The target is an ESAT-6-like protein from Mycobacteriaceae.

Target sequence: MATRFMTDPDAMRAMAGRFDVHAQTVEDEARRMWASSQNIAGAGWSGAASMRSLDTMGQMQTAFRNIVNMLHGVRDGLIRDANHYEQQEAASQQILSS

Starting minibinder sequence: DFDFKNLTKDELKKRIKYIADPDKLRKKAKKKGVDEEDIAALVKILEIIGDDLIEAIDLMPDISDDQKKKWIEILEGIREDILKIAYALAESQ

All structures and binding outcomes described here are computed predictions, and none has been measured experimentally.

## Design 1: P61M

The substitution P61M, in the loop between binder helices 3 and 4, is predicted to weaken binding greatly. Pro61 rests against target Thr7 and Tyr85, whereas the methionine variant cannot be placed reliably on the target, so its contacts offer no explanation. The starting design remains the current lead.

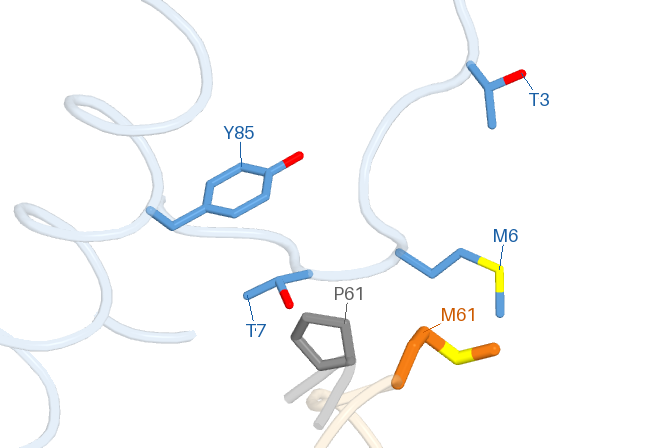
P61M is shown with the old side chain in gray, the new one in orange, and target Thr3, Met6, Thr7 and Tyr85 in blue. Dashes in these pictures mark polar contacts in a single prediction; some don't hold up in repeat predictions, and the text doesn't count them.

## Design 2: I74L/L89I

With I74L/L89I, both in helix 4, predicted affinity decreases. Binder position 74 still meets target Met70 and Val74, while position 89 keeps target Met33 but trades Met60 for Trp45 and Gly47. Helix 3 also gathers against Trp45, and binder Asp38 and Ala41 lose their original partners. This rearrangement may be the cost, but neither substitution can be blamed alone, and both are dropped.

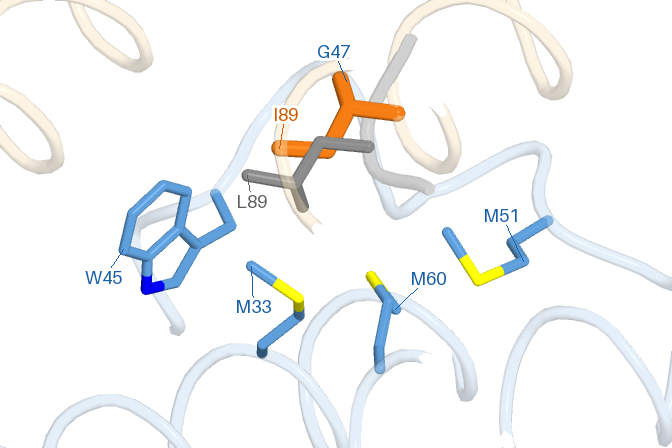
L89I is shown with target Met33, Trp45, Gly47, Met51 and Met60.

## Design 3: P61N

Computed binding goes down with the loop substitution P61N. A backbone hydrogen bond to target Thr7 replaces the proline's packing against Thr7 and Tyr85. The binder also shifts, and its Ile74 leaves target Met70. The new bond apparently does not compensate for these changes, and proline stays.

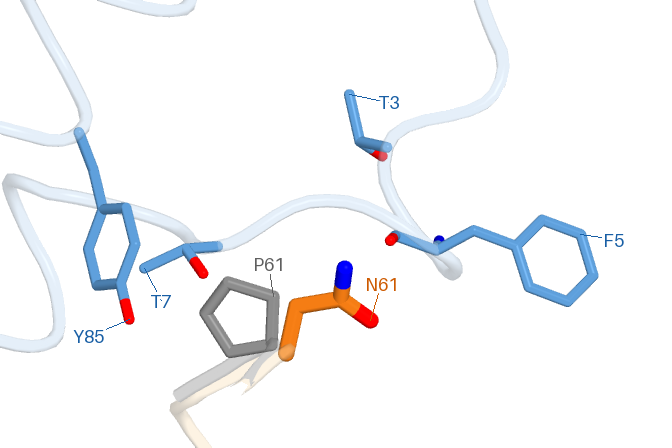
P61N appears beside target Thr3, Phe5, Thr7 and Tyr85.

## Design 4: P61K

P61K puts a positive charge in the same loop and is predicted to weaken binding. Lys61 still lies against target Tyr85 but no longer against Thr7. Reaching the tyrosine therefore seems insufficient to replace proline, whose ring also restricts the backbone. The current lead is unchanged.

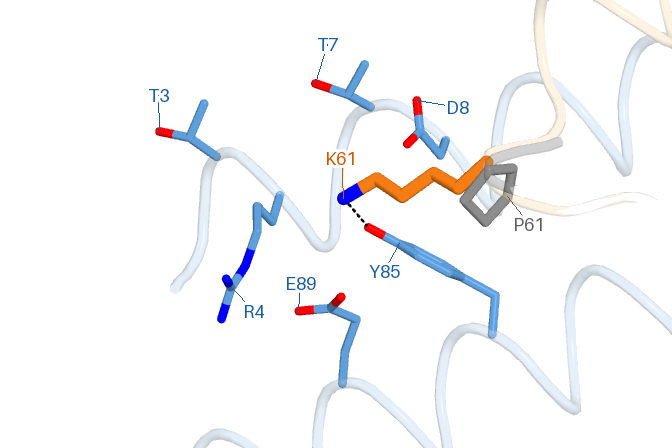
P61K is drawn with target Thr3, Arg4, Thr7, Asp8, Tyr85 and Glu89.

## Design 5: D38W

D38W, in helix 3, leaves predicted affinity about the same. Asp38 forms a salt bridge with target Arg32 and touches Met33, while tryptophan lies against these residues without the charge pairing. Binder Ala41 also loses target Glu29, and binder Ile74 loses target Met70. The broad indole surface may offset these losses, but the substitution is not kept.

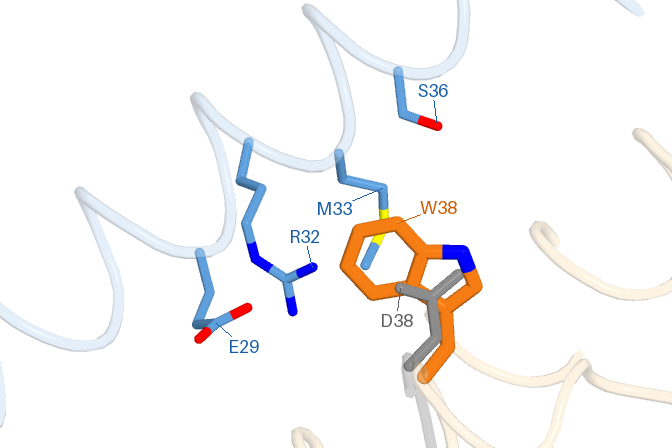
D38W is shown with target Glu29, Arg32, Met33 and Ser36.

## Design 6: I45L

With I45L, in helix 3, computed binding goes down sharply. Ile45 sits against target Val26 and Glu29, but no dependable arrangement of the complex emerges for leucine. Because these side chains share a size and differ in branching, the result suggests sensitivity to shape, whether at the interface or within the binder. Isoleucine is retained.

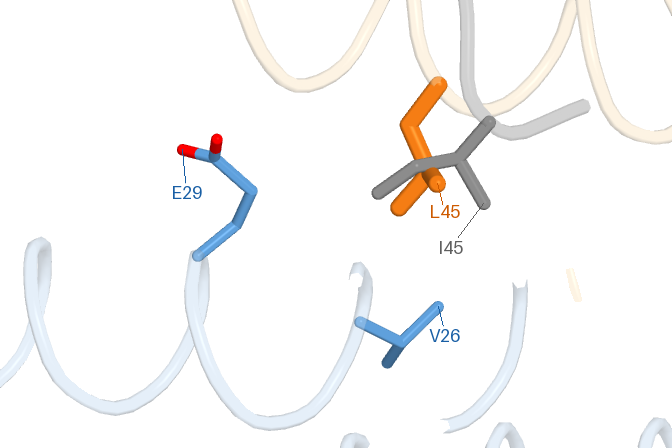
I45L appears with target Val26 and Glu29.

## Design 7: E55S

E55S, further along helix 3, is predicted to weaken binding substantially. Glu55 forms a salt bridge with target Arg18, whereas the short, neutral serine finds no lasting partner. The binder shifts, losing the salt bridge from its Asp38 to target Arg32 and the packing of its Ala41 and Ile45 against target Glu29 and Val26, respectively. Glu55 plausibly helps hold the whole helix in register, and it stays.

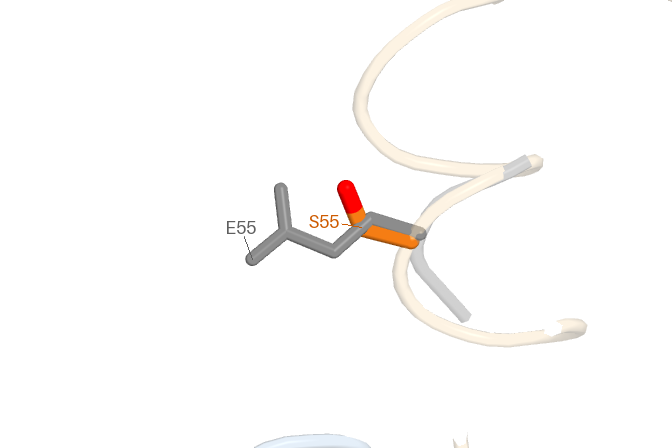
E55S is shown with the old binder laid onto the new pose, and no target residue is near enough to draw.

## Design 8: L59Q/P61S

The pair L59Q/P61S, at the end of helix 3 and in the following loop, makes little difference to computed binding. Leu59 lies against target Ala11, Met12 and Met15, but glutamine only grazes target Arg4. Ser61 gives up the proline's contacts without forming stable new ones.

The contacts do not explain this tolerance. Serine may suit the loop, or glutamine may compensate for it, but in this pairing proline is not required. Neither substitution is carried forward.

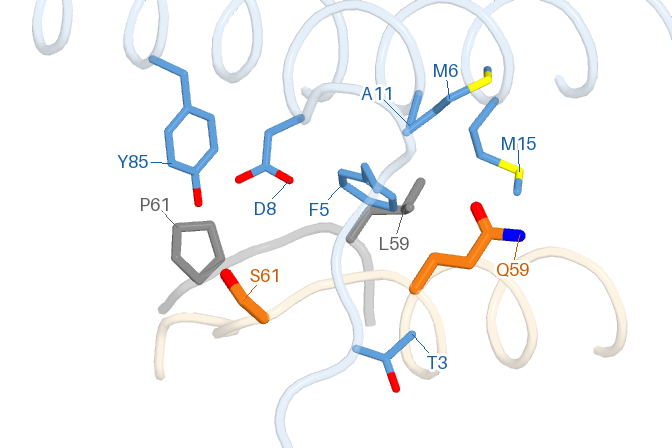
L59Q/P61S is drawn with target residues including Ala11, Met15 and Tyr85.

## Design 9: I82L/A88L

Predicted affinity holds roughly steady with I82L/A88L in helix 4. Leu82 settles against target Ile67, which isoleucine only brushes, and Leu88 reaches target Thr56 and Gln59 in addition to the Met60 that alanine touches. Binder Ile85, however, loses Met60, so packing may be redistributed more than improved. The pair is set aside.

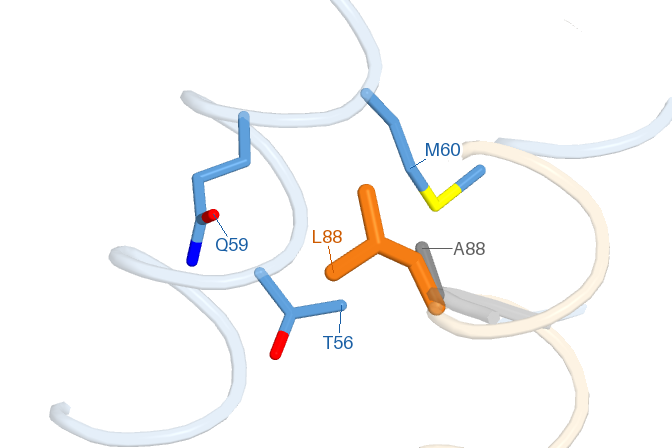
A88L is shown with target Thr56, Gln59 and Met60.

## Design 10: I48D

With I48D, in helix 3, predicted affinity increases. Ile48 lies against target His22, whereas aspartate makes only marginal contact, and neighbouring binder Ile49 now meets the histidine. The smaller side chain may let Ile49 settle there, and a carboxylate may suit this polar neighbourhood, although no hydrogen bond or salt bridge from Asp48 to the target appears. This design becomes the current lead.

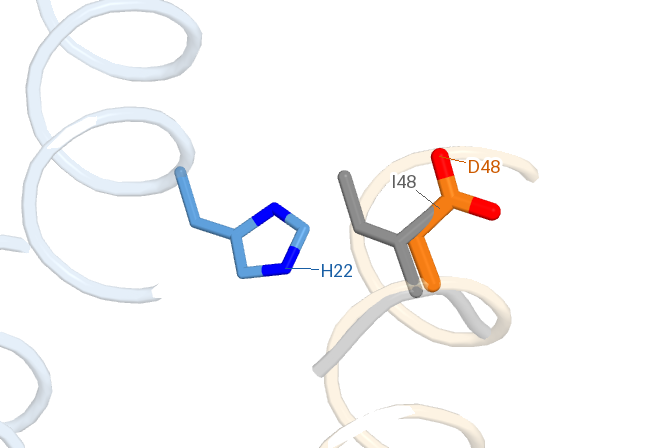
I48D appears beside target His22.

## Design 11: S92L

S92L, near the end of helix 4, is predicted to strengthen binding. Ser92 only skims target Ser37, Ile40 and Met57, while leucine fits against target Ser53, Thr56 and Met57. The larger nonpolar side chain probably covers methionine and threonine surface that serine leaves open, extending the hydrophobic interface. S92L joins I48D in the current lead.

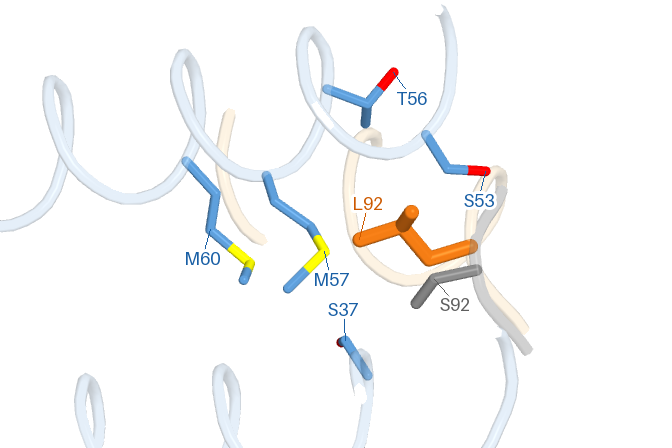
S92L is drawn with target Ser37, Ser53, Thr56, Met57 and Met60.

## Design 12: I49M

Computed binding is essentially unchanged by I49M in helix 3. Ile49 touches target His22 and Leu71, while methionine keeps only Leu71. Losing the histidine contact at no evident cost cautions against crediting it with the whole benefit of I48D. The current lead keeps isoleucine.

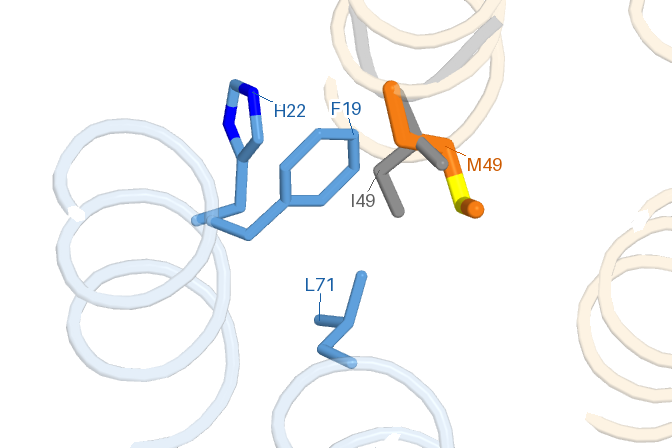
I49M is shown with target Phe19, His22 and Leu71.

## Design 13: E91Q

E91Q removes a negative charge from helix 4, and predicted affinity stays much the same. Glutamine, like glutamate, rests against target Thr56 and hydrogen bonds to it. An amide can pair with a hydroxyl group much as a carboxylate can, which may explain the tolerance. The substitution is not adopted.

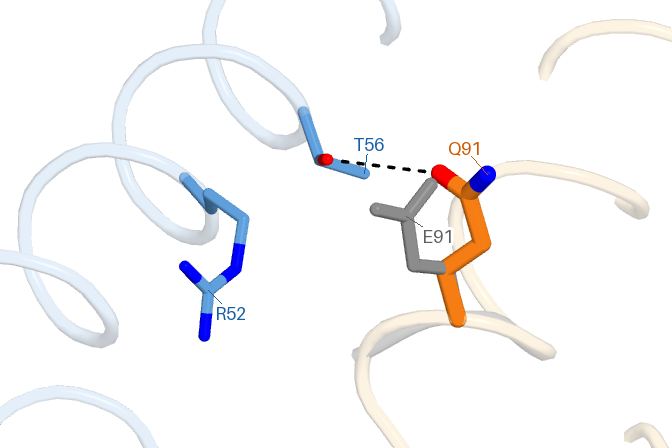
E91Q appears with target Arg52 and Thr56.

## Design 14: D62H

The loop substitution D62H has no appreciable effect on computed binding. Aspartate and histidine each make a backbone hydrogen bond to target Tyr85, and a main-chain interaction would be expected to depend little on the side chain. Asp62 remains in the current lead.

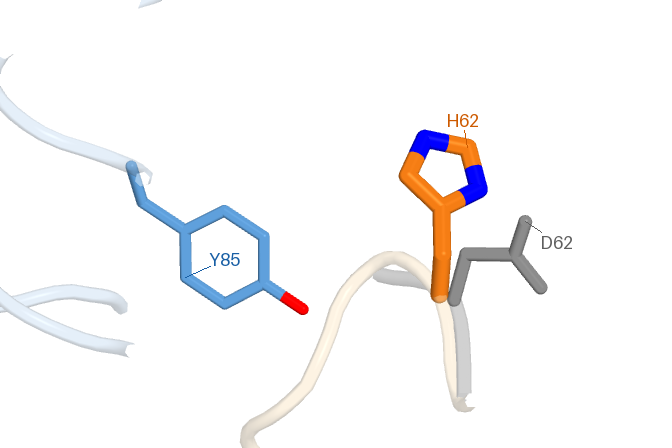
D62H is drawn beside target Tyr85.

## Design 15: Q67R/I74T

With Q67R/I74T, both in helix 4, computed binding goes up. In the current lead, Gln67 scarcely reaches target Asp81. Arginine forms a salt bridge with that aspartate, lies against target Gly77 and hydrogen bonds to its backbone, although it also approaches the like charge of target Arg80. At binder position 74, isoleucine's contact with target Val74 gives way to threonine's with target Met70.

The arginine's new interactions are a plausible source of the gain, but neither substitution is tested alone. Both pass into the current lead.

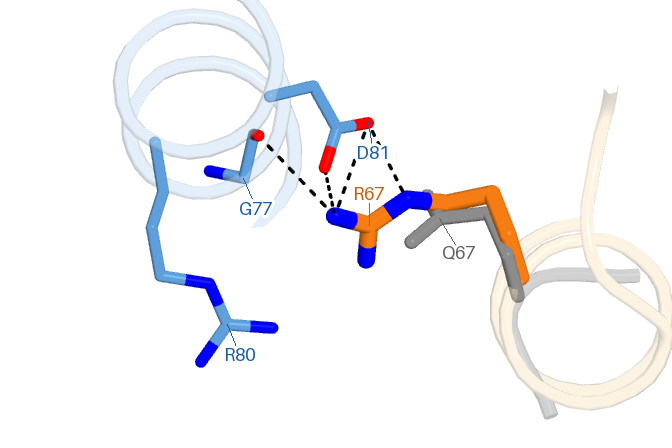
Q67R is shown with target Gly77, Arg80 and Asp81.

## Design 16: A41V

A41V, in helix 3, is predicted to leave binding about where it is. Valine keeps alanine's contact with target Glu29 and adds Met33, but binder Ile45 loses Glu29. The gain and loss may cancel, and the substitution is not kept.

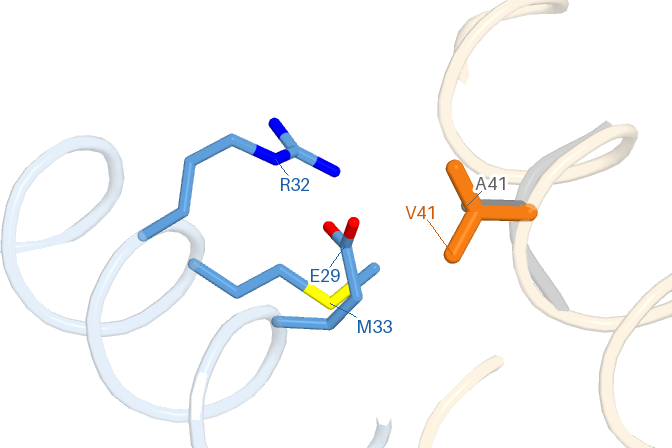
A41V appears with target Glu29, Arg32 and Met33.

## The final design and the target's preferences

The best design overall is design 15, which carries I48D/Q67R/I74T/S92L. Its predicted affinity is far higher than that of the starting design, and its interface is modelled with confidence.

Final sequence: DFDFKNLTKDELKKRIKYIADPDKLRKKAKKKGVDEEDIAALVKILEDIGDDLIEAIDLMPDISDDRKKKWIETLEGIREDILKIAYALAELQ

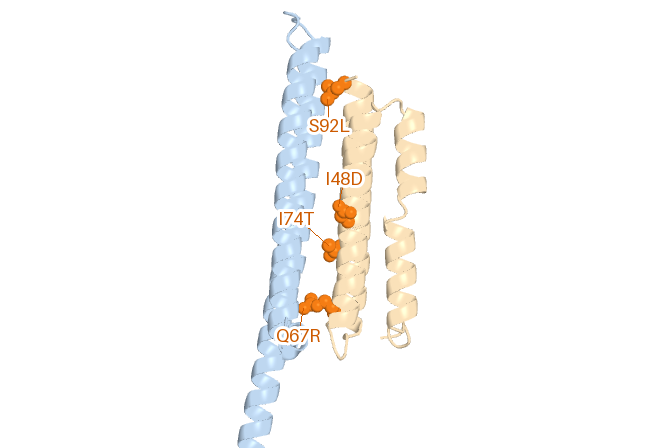
The whole final complex shows the target in pale blue and the binder in pale orange, with side chains that differ from the start as orange spheres.

The predictions favor a binder that lays two helices along the target's largely nonpolar surface and pairs with the charges beside it. On helix 3, they favor isoleucine at position 45 against target Val26 and Glu29, and an acidic residue at 55 opposite target Arg18. Binder Asp52 also pairs with Arg18, while binder Leu42, Leu53, Trp71, Ile78 and Ile85 cover target Met33, Phe19, Leu78, Ile67 and Phe64, respectively. These residues are never varied, so their importance is inferred from contacts alone.

Predicted gains come from aspartate in place of isoleucine at binder position 48, leucine at 92 against target Met57, and arginine at 67, facing target Asp81, together with threonine at 74. Extra bulk at binder positions 38, 41 and 88 (the last tested with I82L) brings no computed benefit, nor do the substitutions tried at 49, 62 and 91. The predictions disfavor leucine at 45, serine at 55, the pair I74L/L89I, and methionine, asparagine or lysine at 61, where proline is the safer choice even though serine is tolerated alongside L59Q.